The target is a putative bacterial pterin-4-alpha-carbinolamine dehydratase: MNLMELASKKCIPCSTDATPMAREEAEKLVRALNGWSPAEFNGILKLQKDFIFKNFKEAIAFTNKVADIAEAEGHHPNIRIHKWNHVEIENFTHKINGLSENDFILAAKIDSITRSESTNTSE

The starting binder is a nanobody (VHH): EVQLVESGGGLVQAGGSLRLFCAASGFTVSDYNMAWLRQAPGKRREWVALILPVGITLYADSVKDRFTISRDNAKNTVSLQMNSLKPEDTAIYFCARVEPTGSLLWGQGTQVTVSS

Folding the sequences together gives this model.
């Protein structure tokens, strides 16, 4: 599965019976992404990436685009702006206290923001 | 009734440009992930370009900086501007609506042939 295939999907609500994705499977899906890492806190596996921008205004603009995606998908990340020009994104599925395919779909769409900002790309 | 109809294909010399159009009916293009895919003879279908409801676009590495996906909400169309065309761009090009499950609803396709 590649980045475009993931980004083309839509987040679908998980059932309460679903189980969290194993780290091995998460690491396979991470290969379709750029610079995301599985990270564990208190037994909960999450998907994290830190984005770096030229300045604070660009970090804010990126964050607003992430918000638009998250609202459209009905799946929301944790977002932390830090070091004035960094945005850390953290995805996980709260209902299952772990990772689902939705977290990877969201990550792929977020990655698309920075890839679409090449010098020859417009919306 | 949901329909996608591609047009604008044809024969063009290498280095040339072509613009494809996808007319959609029965739904609003800005509500869906919309894509262009292509299939060359003897090859598997591949993703070319994607546009999200929020307007963000994504491209295959092989076409980045040469192709531009866009949409016209007033006409309910998606288009693909193809510049600096190469013989390897020769394929049937399909407009697709991406269903929430990830499956694709296809148009009939339009042939693009790039001569050397």
């Amino acid at each position: 599965m590649n980045l475009m295939e993931l980004a083309s999907k839509k987040c679908i609500p998980c059932s309460t019976d679903a189980t969290p994705m194993a780290r091995e499977e998460a690491e396979k899906l991470v290969r379709a992404l750029n610079g995301w890492s599985p990270a564990e806190f208190n037994g909960i596996l999450k998907l994290q990436k830190d984005f770096i921008f030229k300045n604070f205004k660009e970090a804010i603009a990126f964050t607003n685009k992430v918000a638009d995606i998250a609202e459209a998908e009905g799946h929301h990340p944790n977002i932390r702006i830090h070091k004035w020009n960094h945005v850390e994104i953290e995805n996980f599925t709260h209902k299952i206290n772990g990772l689902s395919e939705n977290d990877f779909i969201l990550a792929a769409k977020i990655d698309s923001i920075t890839r679409s900002e090449s010098t020859n790309t417009s919306e | 009734e949901v329909q996608l109809v591609e047009s604008g294909g044809g024969l063009v010399q290498a280095g040339g440009s072509l613009r494809l159009f996808c007319a959609a009916s029965g739904f609003t293009v800005s509500d869906y992930n919309m894509a262009w895919l292509r299939q060359a003879p003897g090859k598997r279908r591949e993703w070319v370009a994607l546009i999200l409801p929020v307007g963000i676009t994504l491209y295959a590495d092989s076409v980045k900086d040469r192709f531009t996906i866009s949409r016209d909400n007033a006409k309910n169309t998606v288009s693909l501007q193809m510049n600096s065309l190469k013989p390897e761009d020769t394929a049937i090009y399909f407009c697709a609506r991406v269903e929430p499950t990830g499956s694709l609803l296809w148009g009939q396709g339009t042939q693009v042939t790039v001569s050397s």

Numbering runs sequentially along each chain, not by an antibody scheme. The target site joins helical residues (Met4, Ala7 and Ser8; Asp68 and Ile69; Lys109 and Ser112) with loop residues such as Lys9 and Lys10. The nanobody meets it with all three CDRs, framework Trp47, and a salt bridge from Asp61 to target Arg115.

Every structure and outcome here is computed, and none is measured in an assay. Each step makes replacements in the baseline, the best binder so far.

## Step 1: G55A and L58Q

From what the model says, G55A with L58Q likely diminishes binding sharply. No reliable pose emerges. In CDR2, Gly55 has no lasting target contact, while Leu58 rests against target Leu3, Met4, Ser112 and Arg115. Polar glutamine may suit that partly greasy patch poorly, or alanine may strain the loop.

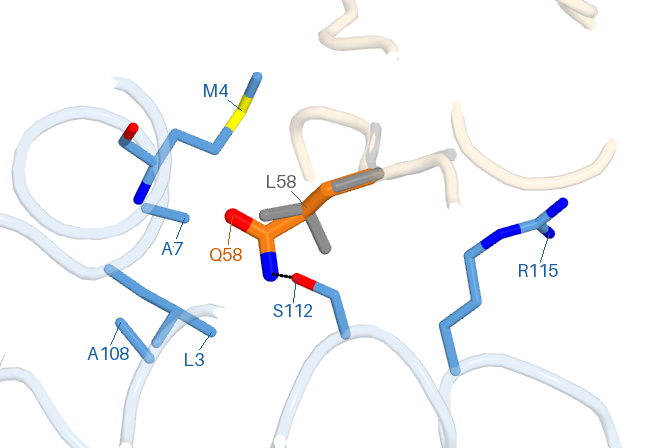
L58Q near target Leu3, Met4, Ser112 and Arg115, with the old side chain gray, the new one orange and target residues blue. Each close-up shows one of several predicted models, with close polar atoms joined by dashes; a bond that most other predictions lack is treated as absent in the text.

## Step 2: V54Y and G102T

For the V54Y and G102T variant, predicted affinity declines. In the baseline, CDR2 Val54 lies against target Asp68, and CDR3 Gly102 grazes target Lys9. Both replacements add bulk and may crowd the interface, but the variant's placement is too uncertain to tell.

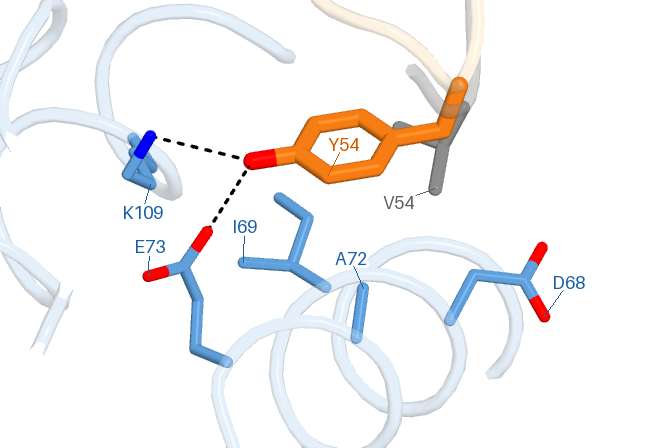
V54Y near target Asp68, Ile69 and Ala72.

## Step 3: L50E and V54A

For the binder carrying L50E and V54A, modelled association is strongly disfavored relative to the baseline, and no dependable pose forms. CDR2 Leu50 covers target Ala7 and Ser8, neither of which could neutralize a buried glutamate. Alanine also shortens the side chain that meets target Asp68.

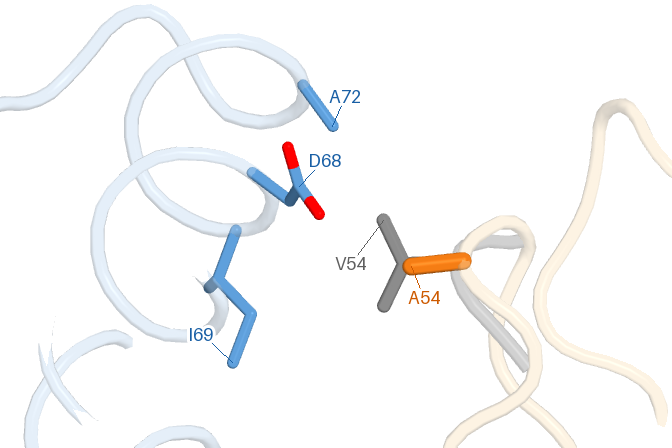
V54A laid onto the baseline pose, near target Asp68, Ile69 and Ala72.

## Step 4: N33M, L50I and L52Y

Following N33M, L50I and L52Y, the binder is predicted to bind more weakly. CDR1 Asn33 hydrogen-bonds to the backbone of target Ser8 and Lys9, which methionine cannot reproduce. Leu50 lies on target Ala7 and Ser8, and CDR2 Leu52 on target Lys109. Without a trustworthy pose, the lost hydrogen bonding is only a candidate cause.

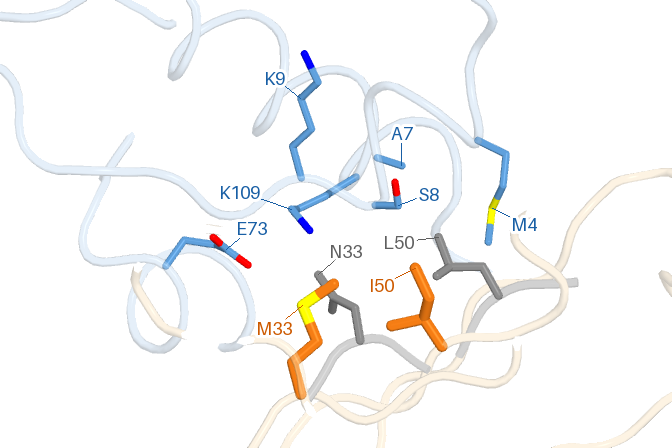
N33M and L50I near target Met4, Ala7, Ser8 and Lys9.

## Step 5: N33I, V54S and V98I

The model suggests that N33I, V54S and V98I together greatly diminish binding, leaving the pose unresolved. Isoleucine removes the hydrogen-bonding amide of Asn33, serine offers target Asp68 less surface to lean on, and Ile98 enlarges a CDR3 side chain already touching target Ser8. Any of these could contribute.

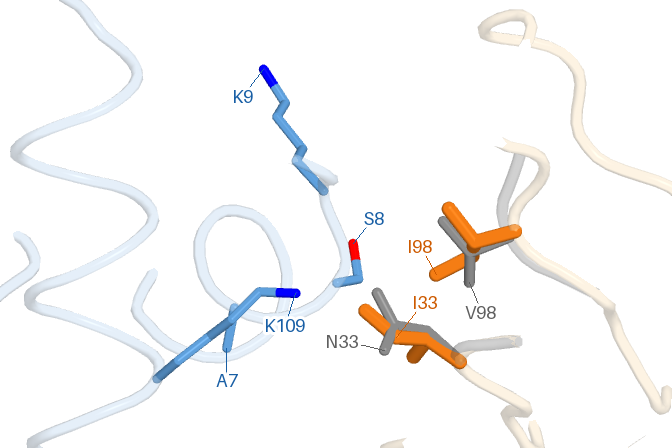
N33I and V98I laid onto the baseline pose, near target Ala7, Ser8 and Lys9.

## Step 6: I56P and L58I

For the I56P and L58I variant, computed affinity improves, and it becomes the baseline. In CDR2, Ile56 touches target Ile69 and Ser112, whereas Pro56 touches Ser112 and Ile113. Ile58 keeps target Met4 and Ser112 but gives up Leu3 and Arg115, and binder Val54 now reaches target Ala72. Proline and beta-branched isoleucine may seat the loop better, though their contributions cannot be separated.

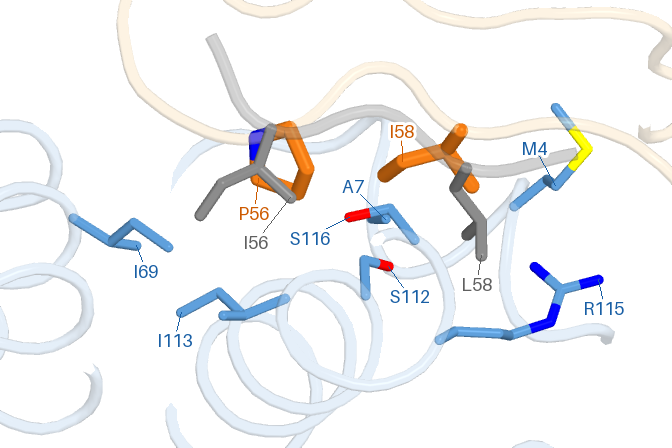
L58I and I56P near target Met4, Ile69, Ser112 and Ile113.

## Step 7: L50I and T101R

With L50I and T101R, predicted association is favored over the baseline, and both replacements carry forward. Ile50 keeps target Ser8 and trades Ala7 for Met4, a larger hydrophobic partner. In CDR3, Thr101 only skims target Lys9 and Ile12, while Arg101 settles against Ile12, plausibly using its long aliphatic stem. Either change could account for the gain.

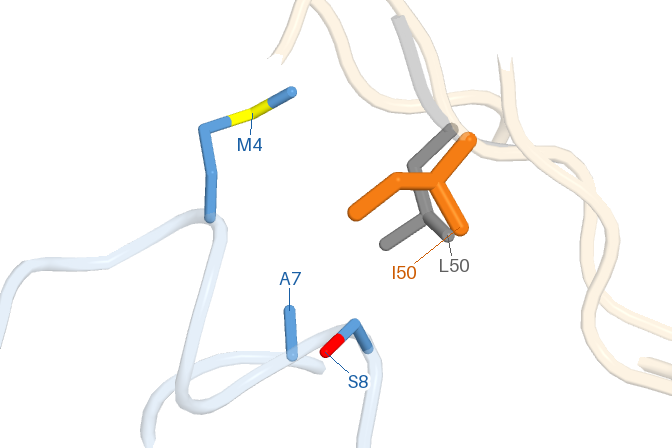
L50I near target Met4, Ala7 and Ser8.

## Step 8: V54A and I58L

Following V54A and I58L, modelled binding is much weaker, with no credible pose. Alanine trims the side chain spanning target Asp68 and Ala72, and leucine shifts the branch point of the one on target Met4 and Ser112. The starting binder accommodates Leu58, so lost packing at 54 may matter, or leucine may fit this revised loop less well.

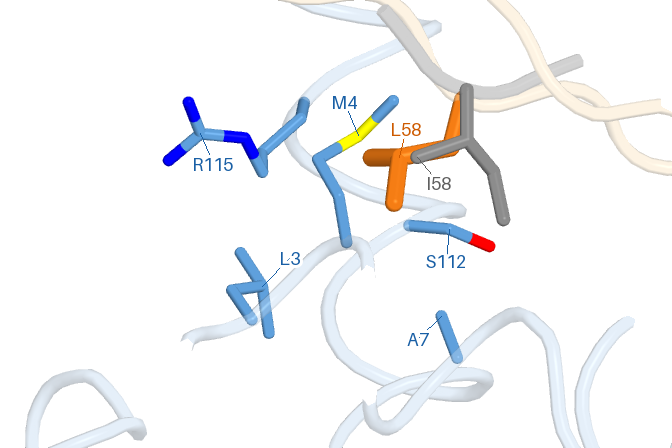
I58L near target Leu3, Met4, Ser112 and Arg115.

## Step 9: N33L, I50K and I58L

From what the model says, N33L, I50K and I58L likely weaken binding severely. The complex is not placed reliably. Leu33 cannot make asparagine's hydrogen bonds, Lys50 brings a charge to target Met4 and Ser8, and Leu58 reshapes the neighboring contact. As with Glu50 in step 3, burying a charge is a plausible cost.

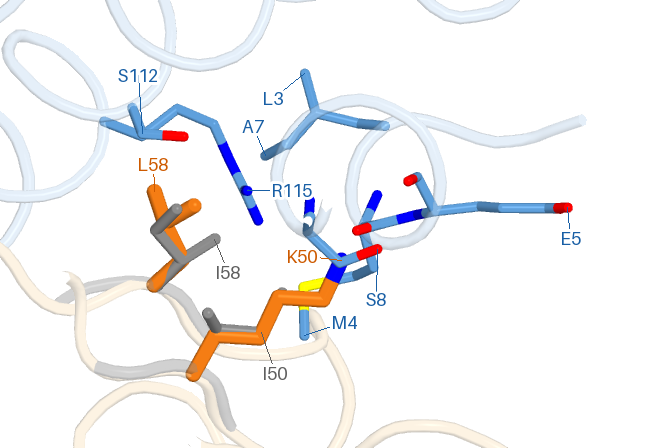
I58L and I50K laid onto the baseline pose, near target Met4, Ser8 and Ser112.

## Step 10: P53T and V54I

For the P53T and V54I variant, predicted affinity declines. CDR2 Pro53 has no stable contact, and Thr53 only brushes target Lys10. Ile54 moves from target Asp68 to Ile69 while keeping Ala72, and binder Pro100 gains a backbone-to-backbone hydrogen bond with Lys10. However, binder Pro56 comes away from target Ser112 and Ile113, which may outweigh those gains.

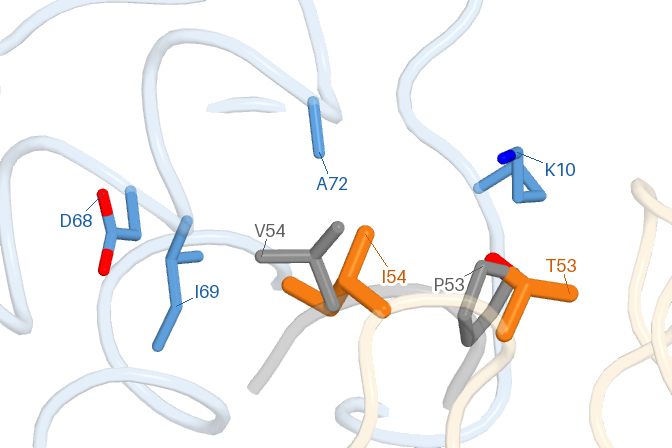
V54I and P53T near target Lys10, Asp68, Ile69 and Ala72.

## Step 11: L52N and V54I

For the binder carrying L52N and V54I, computed association is heavily disfavored. Ile54 retains valine's partners, target Asp68 and Ala72, but Asn52 only grazes target Ala7 and Lys109. That points toward position 52, where leucine's hydrocarbon probably suits the lysine's nonpolar stem better than a short amide does.

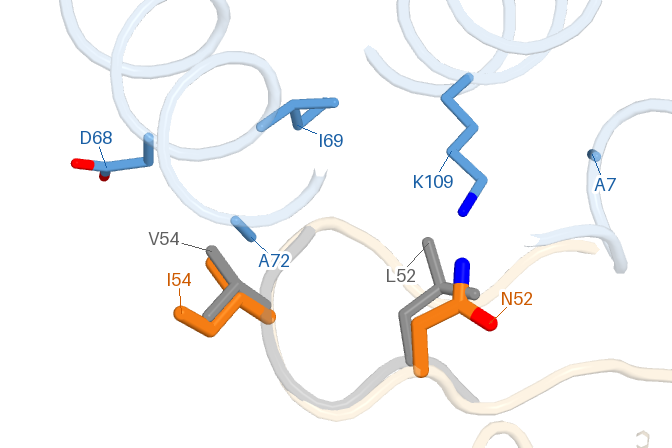
V54I and L52N near target Ala7, Asp68, Ala72 and Lys109.

## Step 12: P53T, V54I and P56M

Following P53T, V54I and P56M, the binder is predicted to bind far more strongly and becomes the baseline. Thr53 has no persistent contact, Ile54 exchanges target Asp68 and Ala72 for Ile69, and Pro100 gains the backbone bond to target Lys10. Met56 keeps proline's partners, target Ser112 and Ile113, and adds Ile69.

This variant differs from step 10 only at 56, so methionine accounts for the gap between them. Its long, flexible side chain apparently bridges the two target isoleucines as proline cannot.

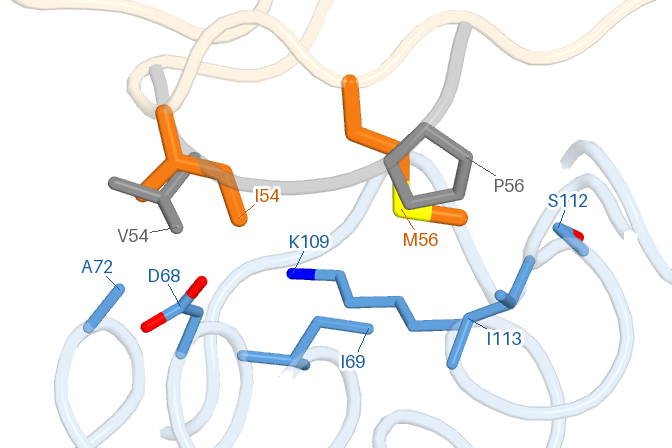
P56M and V54I near target Ile69, Ser112 and Ile113.

## Step 13: M56P and I58L

The model indicates that M56P with I58L likely diminishes binding greatly. Pro56 holds target Ser112 but loses Ile69 and Ile113. Leu58 adds target Leu3 and Arg115 to Met4 and Ser112, yet this wider reach does not compensate. The result fits the value of Met56 seen in step 12.

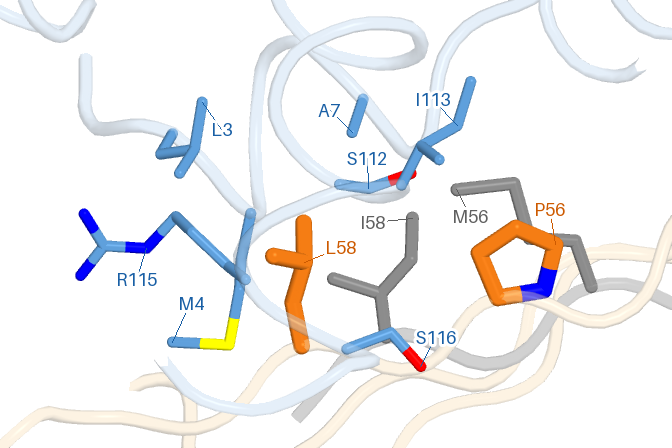
I58L and M56P near target Leu3, Met4, Ser112, Ile113 and Arg115.

## Step 14: I58Y and G102Q

For the I58Y and G102Q variant, modelled affinity drops steeply, and the pose is uncertain. Tyrosine's ring may be too large for the place Ile58 occupies against target Met4 and Ser112. Glutamine adds a side chain where Gly102 passes close to target Lys9, so crowding is possible there too.

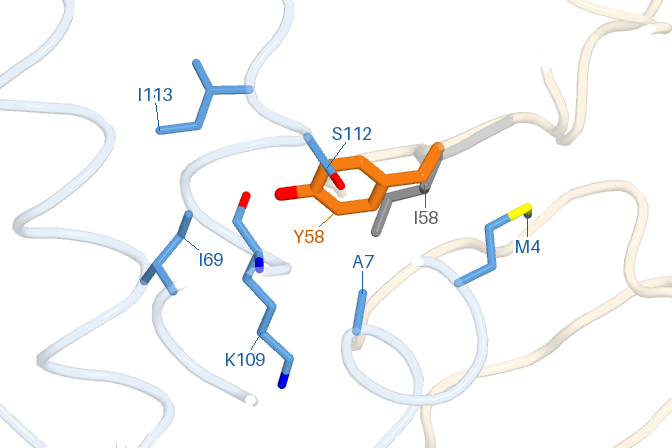
I58Y laid onto the baseline pose, near target Met4, Ala7 and Ser112.

## Step 15: I58Y and V98Y

With I58Y and V98Y, predicted association is strongly disfavored, again without a convincing pose. Rings replace compact side chains on target Met4 and Ser112 (Ile58) and Ser8 (Val98). Tyr58 is shared with step 14, which casts suspicion on it, although it is never tested alone.

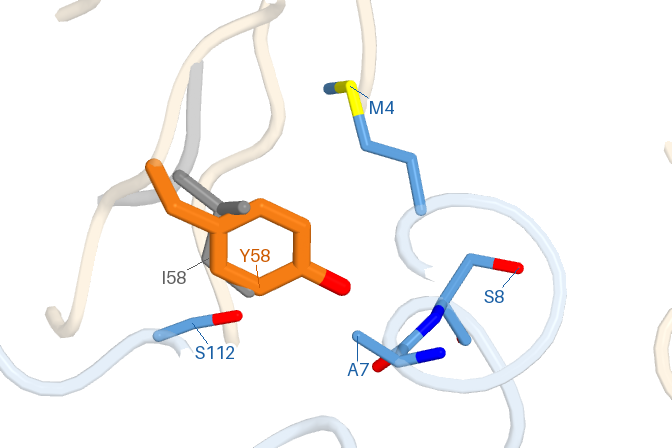
I58Y laid onto the baseline pose, near target Met4, Ser8 and Ser112.

## Step 16: N33F and P100W

Following N33F and P100W, binding is expected to be much weaker, and the model settles on no clear pose. Phenylalanine removes the hydrogen bond from Asn33 to the backbone of target Ser8. Tryptophan may disturb the CDR3 shape that lets Pro100 pair with the backbone of target Lys10.

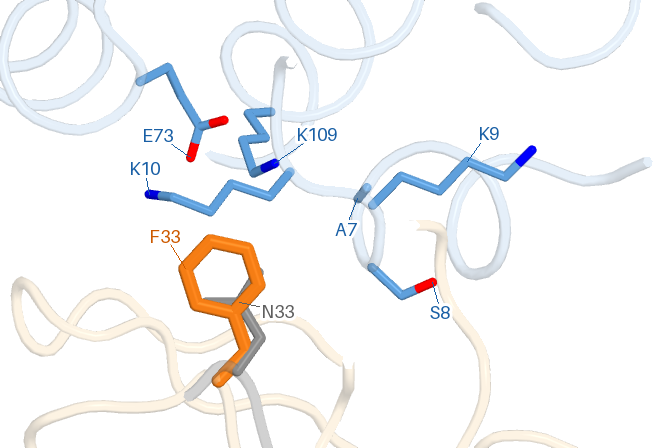
N33F near target Ala7, Ser8, Lys9 and Lys10.

## Step 17: N33L and Y59M

From what the model says, N33L with Y59M likely reduces binding substantially. Leu33 touches target Ser8 without hydrogen-bonding to it. In CDR2, Tyr59 skims target Met4, whereas Met59 makes a backbone hydrogen bond to target Arg115.

Binder Ile54 gains target Asp68, but Trp47 loses target Glu5, Val98 loses Ser8, and Pro100 loses its bond to Lys10. These losses suggest that Asn33 helps align its neighbors on the target.

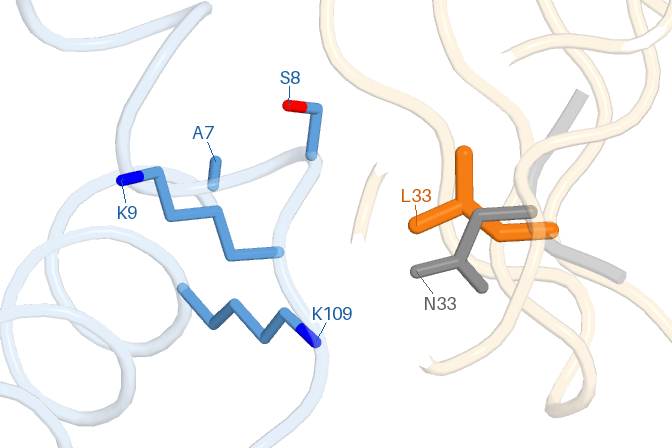
N33L near target Ala7, Ser8 and Lys9.

## Step 18: I58T, P100L and R101S

For the I58T, P100L and R101S variant, computed affinity declines sharply. Thr58 keeps target Met4 and Ser112 and adds a hydrogen bond to the serine. Leu100 touches target Lys10 without the backbone bond, Ser101 no longer holds target Ile12, and binder Met56 swaps target Ile113 for Lys109. The looser CDR3 may be the main cost, and the new hydrogen bond does not rescue the variant.

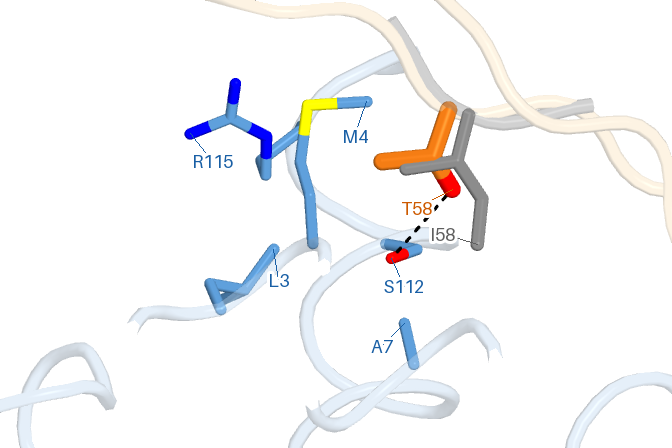
I58T near target Met4, Ala7 and Ser112.

## What the predictions favor

The best design comes from step 12 and carries L50I, P53T, V54I, I56M, L58I and T101R relative to the start. It is predicted to bind far better, with a confidently modelled interface: EVQLVESGGGLVQAGGSLRLFCAASGFTVSDYNMAWLRQAPGKRREWVAIILTIGMTIYADSVKDRFTISRDNAKNTVSLQMNSLKPEDTAIYFCARVEPRGSLLWGQGTQVTVSS

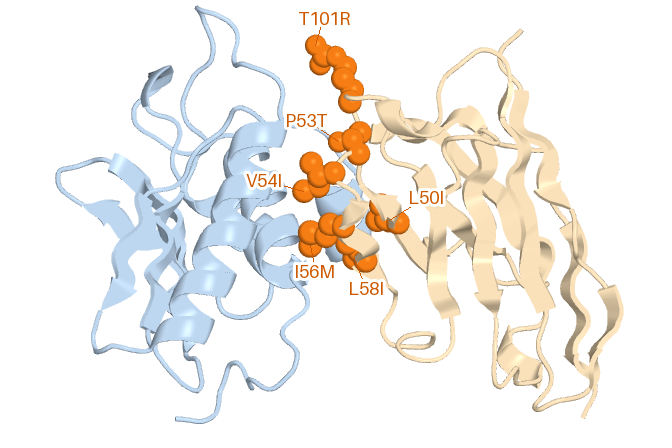
The final complex, with the target pale blue, the binder pale orange and side chains that differ from the start as orange spheres.

The predictions favor nonpolar, aliphatic side chains on the CDR2 contact face. The clearest case is Met56, which spans target Ile69, Ser112 and Ile113. Around it, Ile54 meets target Ile69, Leu52 lies on target Lys109, and Ile50 and Ile58 join framework Trp47 around target Met4.

The target's Ser8 to Ile12 stretch appears to want backbone partners: an asparagine at binder position 33 for Ser8, and Pro100 for Lys10. Compact Val98 on target Ser8 and long Arg101 on target Ile12 complete that side.

The predictions argue against hydrophobic replacements for Asn33, charge at 50, a short polar residue at 52, small residues at 54, and aromatic rings at 52, 54, 58, 98 or 100. Variants that replace Gly55 or Gly102 also lose ground. Every step changes several residues, so these cautions rest on combinations rather than single replacements.